# Fitting a minibinder to a bacterial DUF1330 protein

How does a binder grip a surface where prolines and other nonpolar residues lie among charged side chains and exposed backbone? That is the problem facing an 84-residue helical minibinder at this site on a bacterial DUF1330 domain-containing protein. All structures here are computed models, and the outcomes drawn from them are predictions, not measurements.

Target sequence: MMSGYVIFNIKITNPENYKEYIEKVKPVAEKFGAEYIVRGGEFELIEGNWEHPRTIVIKFPSYEKAQEWYNSEEYKPIKKIRLDNAISNGIIIKGE

Starting binder: GLEEVFRELMVIREMARLGLRGDMINTVRALGREHPEIARDIIEEMVEIARRLPLEEAIERILRIIERQYPQYRDVVEEVRRRR

Predicted starting complex, target first:
């Protein structure tokens, strides 16, 4: 079974409100087998565009587990905090 | 403008308070890209401060650099300090 990854690229628009998302999201994602690989790491833009300053890379045991987490009732209220307090691009992508 | 710089400095300050060093560094670099009136060498000095110092100290040093080097932002920096 191949790993799944979630990649977010985030511009936080209300950092005080976004703190709750940062505190709550990791424990919920971990219940779905998530492992945070990158969580706001410093980066260098080497080519093209990487629009927002915060990058998250989360590894899940499978693509399907990443989908389950993203669409879960447990994540739904937490996701709303992010959507209300940040501009984000996100993908779920298959690993090898 | 002044409001955009205020918002970016507020984000930088909150990243520092949350211990999010990488986010803080990336946001300082974004400030430089969005506000070319801030000299590149000043932005790099701020990045090095954010990289090397305890983050509470780093944000105060960054604010002082901006207010000293860019008097037009002095009121913005003062407002960032006043916000809870």
């Amino acid at each position: 079974m191949m790993s799944g990854y979630v990649i977010f690229n985030i511009k936080i628009t209300n950092p005080e409100n976004y703190k709750e998302y940062i505190e709550k999201v990791k424990p919920v994602a971990e219940k779905f087998g998530a492992e945070y690989i990158v969580r706001g790491g410093e980066f260098e833009l080497i080519e093209g565009n990487w629009e927002h300053p915060r990058t998250i890379v989360i590894k899940f045991p499978s693509y399907e587990k990443a989908q389950e987490w993203y669409n879960s009732e447990e994540y739904k209220p937490i996701k709303k905090i992010r959507l209300d307090n940040a501009i984000s691009n996100g993908i779920i992508i298959k690993g090898e | 403008g002044l409001e955009e710089v205020f918002r970016e400095l507020m984000v930088i300050r909150e990243m520092a308070r949350l211990g999010l060093r990488g986010d803080m560094i990336n946001t300082v670099r974004a400030l430089g890209r969005e506000h070319p009136e801030i000299a590149r060498d000043i932005i790099e000095e701020m990045v090095e401060i954010a990289r090397r110092l305890p983050l509470e100290e780093a944000i105060e040093r960054i604010l002082r650099i901006i207010e000293r080097q860019y008097p037009q932002y002095r009121d913005v920096v003062e407002e960032v300090r006043r916000r809870r």

Each round mutates the current lead, beginning with the starting binder.

## Helix 2 and the target's glycine loop

Do G to N at position 22 and D to K at position 23 leave binding unchanged? No, predicted binding falls sharply. Binder D23 forms a salt bridge with target R54, while binder G22 grazes the target's G40 to E42 loop. The variant cannot be placed reliably. Lysine may repel R54 and asparagine may crowd the loop, but the two effects cannot be separated.

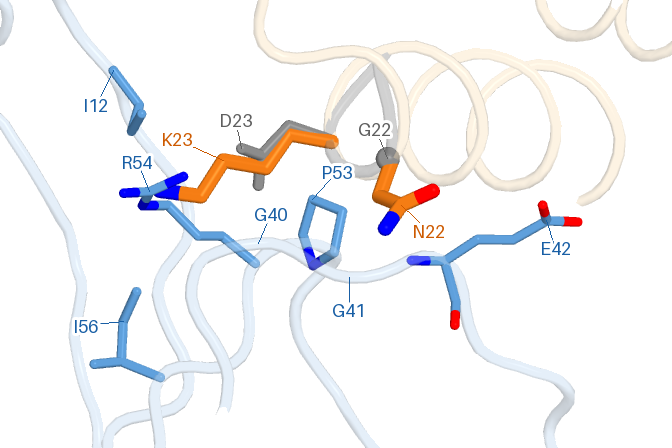
G to N at position 22 and D to K at position 23 are overlaid on the earlier pose near target G40 and R54, with old side chains gray, new ones orange and target residues blue. In every panel, a dashed line is a polar contact in that particular model; the discussion ignores those that don't recur across predictions.

Do D to S at position 23 and N to H at position 26 reduce binding? Yes, the predicted loss is large, and no dependable pose emerges. Serine cannot form the salt bridge, and histidine may not reproduce binder N26's hydrogen bonds to the backbone of target G41, F43 and P53.

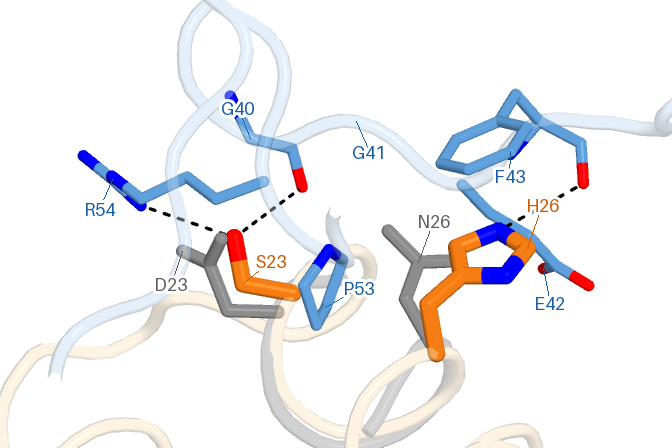
D to S at position 23 and N to H at position 26 appear beside target G41, F43, P53 and R54.

## Where each helix meets a proline

Is it true that E to D at position 14 loosens binding? No, it is predicted to tighten it, and the variant becomes the current lead. Both side chains rest on target P15 from helix 1, although aspartate sits near the like charge of target E16. Binder E8, L18 and L20 gain contacts with target K11, P15 and I22, respectively, while binder D23 stops packing against target G40. The shorter side chain may let the helix settle better.

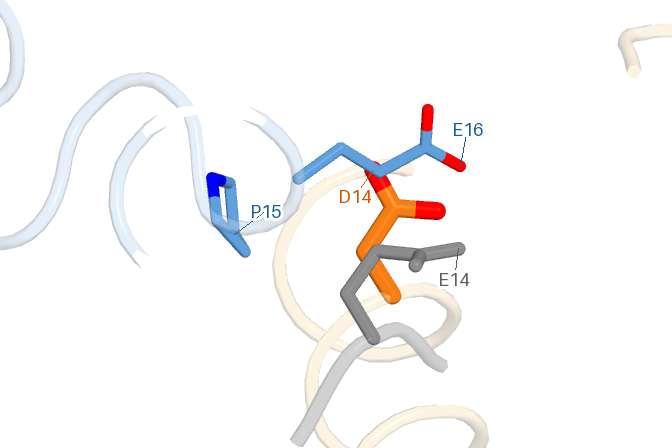
E to D at position 14 is shown with target P15 and E16.

Is binding preserved with N to L at position 26 and T to N at position 27? Preserved and improved, the model predicts, so both mutations carry forward. Leucine trades hydrogen bonds to the target backbone for broader packing against target G40, E42, F43, P53 and R54. Binder N27 leans on P53, which threonine only brushed. Other contacts rearrange, and binder E8 loses its salt bridge. This round alone cannot credit either mutation.

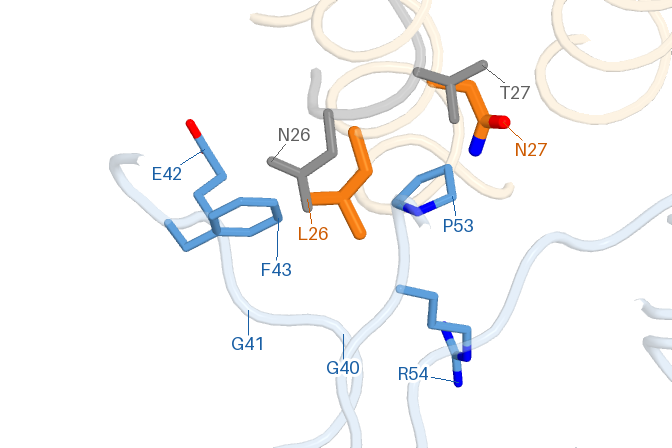
N to L at position 26 and T to N at position 27 appear with target F43, P53 and R54.

With L to R at position 18, does the variant bind about as well as the current lead? No, it is predicted to bind far worse. Arginine gains a salt bridge with target E16 and a backbone hydrogen bond to target K19, but gives up leucine's contact with target P15. Nonpolar packing on the proline seems to matter more.

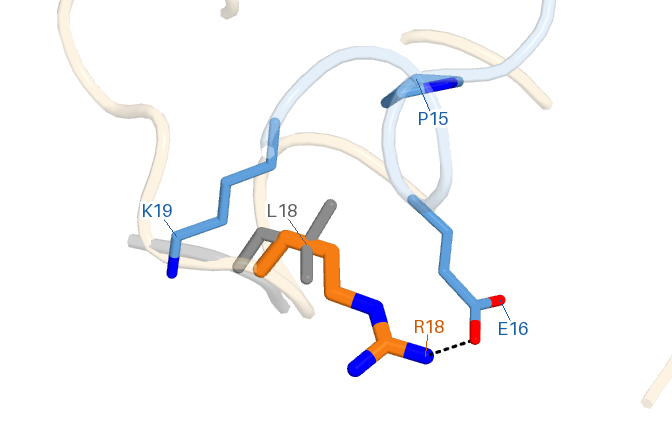
L to R at position 18 is shown with target P15, E16 and K19.

## Helix 2 along target E42, F43 and P53

Does L to A at position 26 leave binding unchanged? No, computed binding drops steeply. Of the target residues that leucine covers, alanine reaches only P53, suggesting that a methyl group is too small for this patch.

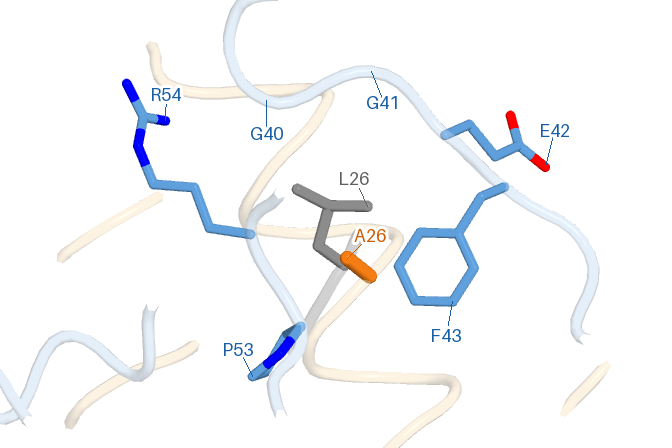
L to A at position 26 appears among target G40, E42, F43, P53 and R54.

Do R to Y at position 29 and R to F at position 33 reduce binding? Yes, greatly, by prediction. Tyrosine forfeits binder R29's salt bridge with target E42, whereas phenylalanine keeps the existing contact with target F43. Binder D23 also stops packing against target R54. The lost charge pair is a plausible cause, though it is not tested alone.

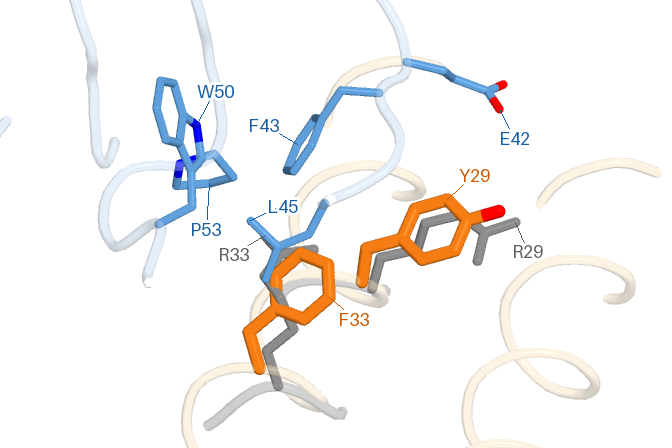
R to Y at position 29 and R to F at position 33 are shown near target E42 and F43.

## Around target P15 and P53

Is it true that M to L at position 15 weakens binding? No, predicted binding is roughly equal, and the current lead keeps methionine. On helix 1, leucine still touches target P15 but no longer reaches target I12, so that contact appears dispensable.

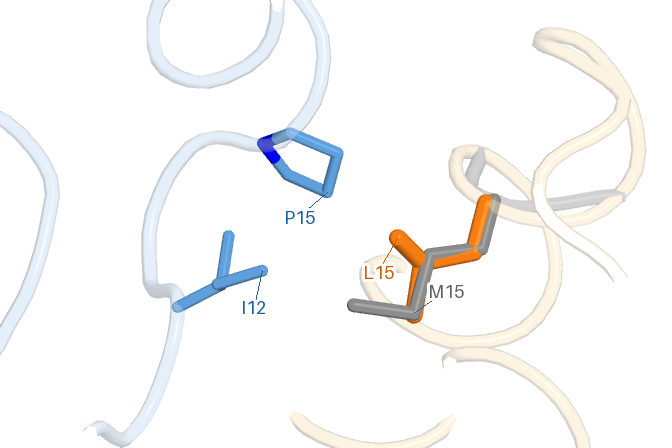
M to L at position 15 appears with target I12 and P15.

Is binding preserved with V to W at position 11? No, it is predicted to be much reduced. Valine nestles against target T13 and P15, whereas the tryptophan variant has no trustworthy placement. Its double ring is probably too bulky for this part of helix 1.

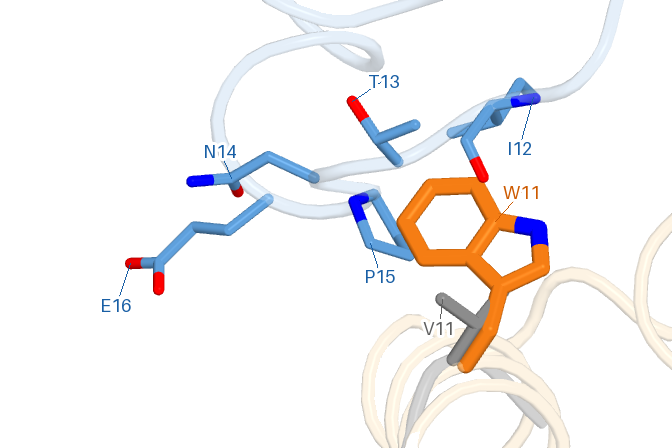
V to W at position 11 is overlaid on the earlier pose near target T13 and P15.

Does the variant with N to L at position 27 roughly match the current lead? No, its modelled binding is far worse. Asparagine lies against target P53, but leucine meets target P15 in a different pose. The added hydrophobic surface may encourage a poorer way of docking.

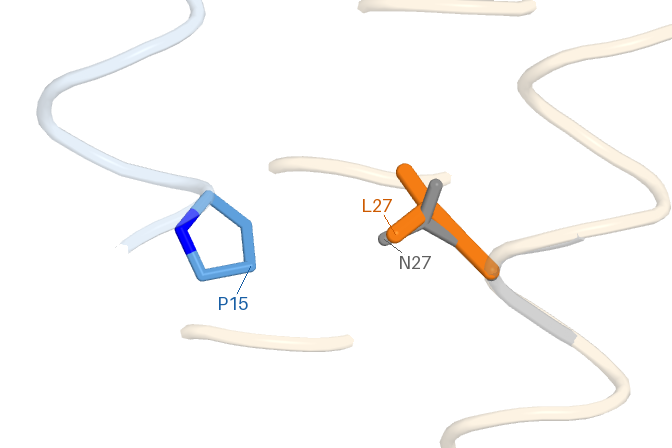
N to L at position 27 appears near target P15, with the old binder overlaid on the new pose.

## The far ends of helices 1 and 2

Does L to V at position 18 leave binding unchanged? No, predicted binding rises, and valine joins the current lead. It retains contact with target P15 and E16 while adding packing and a backbone hydrogen bond to target K19. Binder L20 also regains a contact with target I22. A compact nonpolar residue may let this end of helix 1 approach more closely.

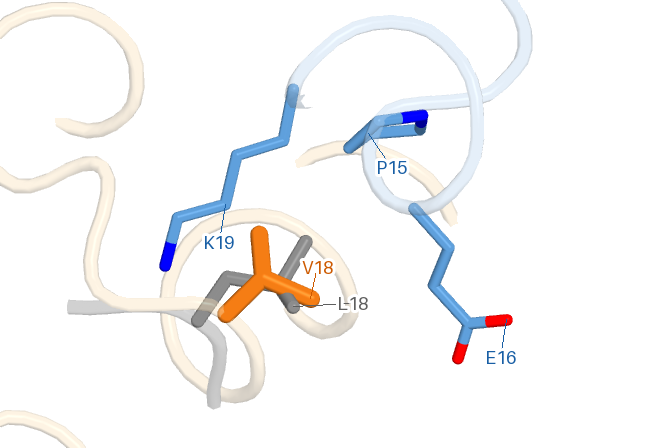
L to V at position 18 is shown with target P15, E16 and K19.

Does R to E at position 33 reduce binding? No, it is predicted to hold, and arginine stays. In the current lead this residue only skims target F43 and P53, and glutamate makes no lasting contact, which may explain why reversing the charge matters so little.

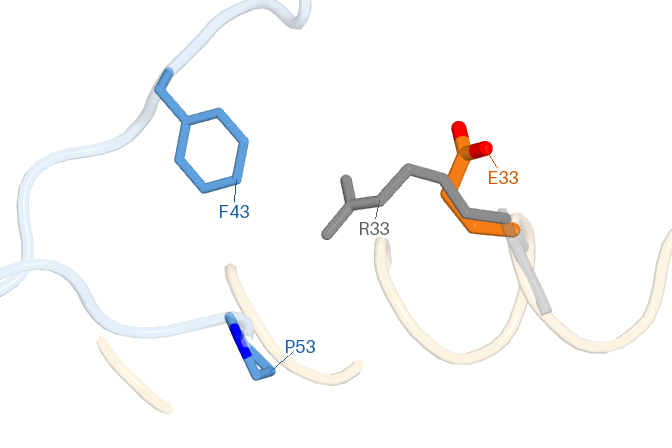
R to E at position 33 appears with target F43 and P53.

## The patch around target E42

Is it true that V to Y at position 18 and L to E at position 26 loosen binding? Yes, severely, in the prediction. The pose shifts, and tyrosine touches only target E16. Glutamate forms a hydrogen bond to the backbone of target F43 but brings negative charge beside target E42. Bulk, repulsion or both could be responsible.

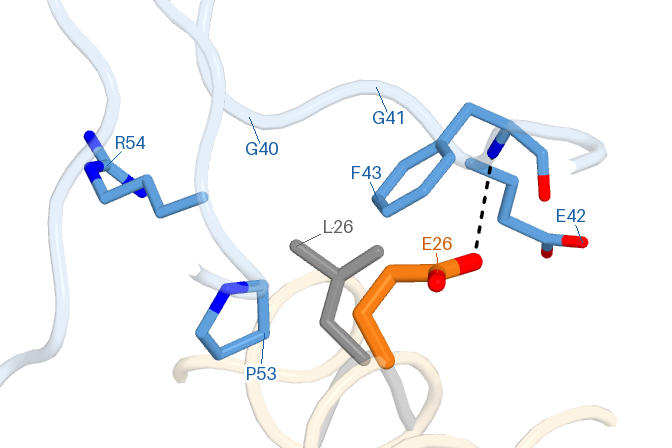
L to E at position 26 is shown near target E42, F43 and P53.

Is binding preserved with L to Y at position 26 and R to E at position 51? No, expected binding is far weaker, with no reliable pose. Tyrosine may overfill leucine's space, while glutamate on helix 3 replaces a salt-bridge partner of target E42 with a like charge.

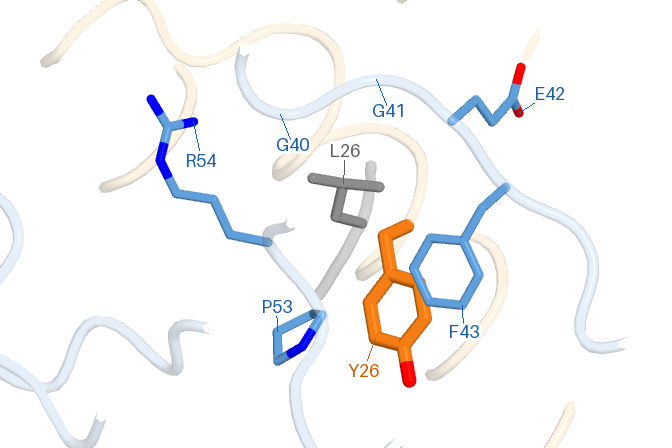
L to Y at position 26 appears near target E42, F43 and P53.

Does reverting L to N at position 26 give binding about equal to the current lead's? No, it is predicted to be worse. The hydrogen bonds to the target backbone return, but packing against target G40 and R54 disappears. Because binder N27 remains, this round isolates leucine's advantage and suggests that broad packing outweighs those bonds.

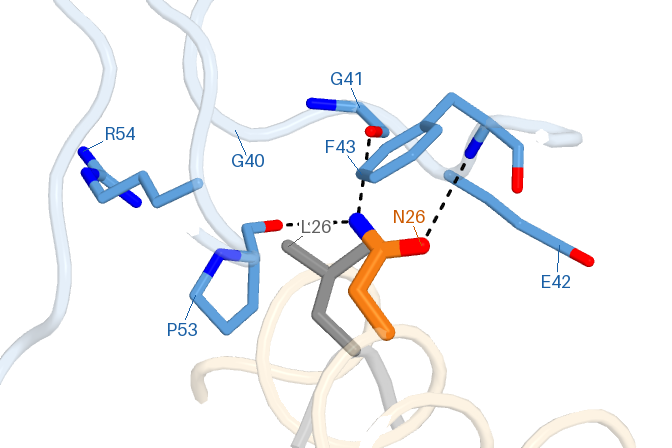
L to N at position 26 is shown with target G40, G41, F43, P53 and R54.

## The binder's connecting loop and helix 3

Does L to Y at position 20 leave binding unchanged? No, modelled binding goes down. Tyrosine keeps this loop's contact with target I22 and reaches target K19, but binder V18 loses its packing and hydrogen bond there, and binder V11 leaves target P15. The ring may gain its contact at helix 1's expense.

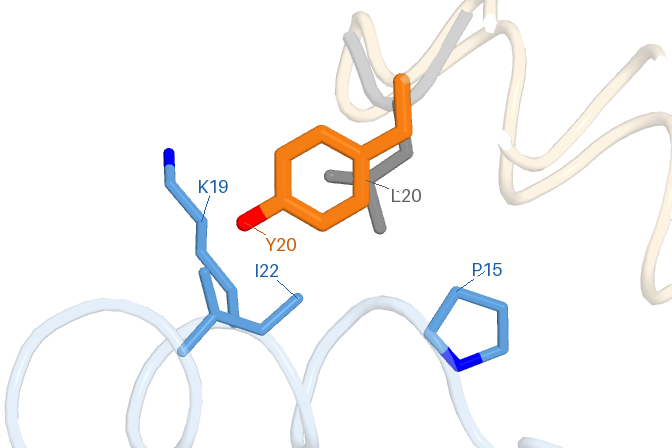
L to Y at position 20 appears with target P15, K19 and I22.

Do R to N at position 21 and R to S at position 51 reduce binding? Yes, predicted binding declines. Neither residue at position 21 steadily touches the target, whereas serine gives up the salt bridge with target E42. Binder L26 also loses contact with target F43. The missing bridge is the likelier cause, although neither mutation is tested alone.

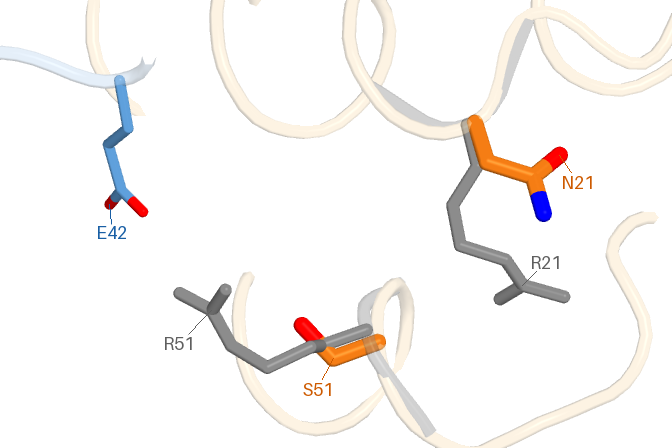
R to N at position 21 and R to S at position 51 are shown with target E42.

## The whole interface

The best design combines E to D at position 14, L to V at position 18, N to L at position 26 and T to N at position 27. Its interface is confidently modelled, and it is predicted to bind far better than the starting binder.

Final binder: GLEEVFRELMVIRDMARVGLRGDMILNVRALGREHPEIARDIIEEMVEIARRLPLEEAIERILRIIERQYPQYRDVVEEVRRRR

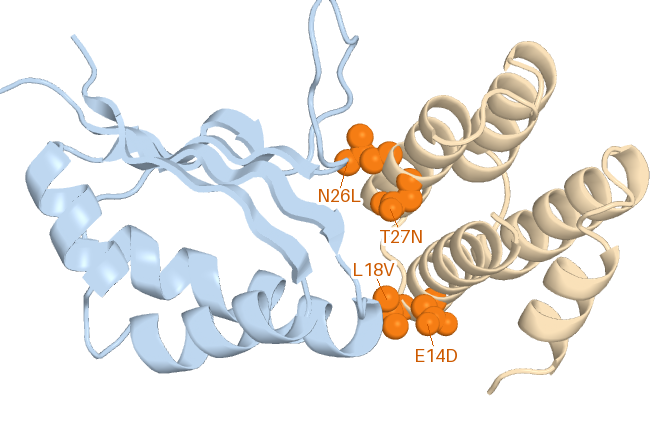
The final complex shows the target in pale blue and the binder in pale orange, with mutated side chains as orange spheres.

What does this target want? Around its P15, the predictions favor compact residues on binder helix 1: valines at 11 and 18 and aspartate at 14. Position 15 accepts methionine or leucine, and leucine at 20 covers target I22. Around target F43 and P53, they favor leucine at binder position 26, large enough to span the patch, beside a polar asparagine at 27.

They also appear to favor keeping binder D23 opposite target R54, and binder R51 and perhaps R29 near target E42, though that evidence comes from paired mutations. The changes they disfavor are bulky aromatics at 11 or 20, arginine at 18, alanine or asparagine at 26, leucine at 27 and, probably, negative charge next to target E42.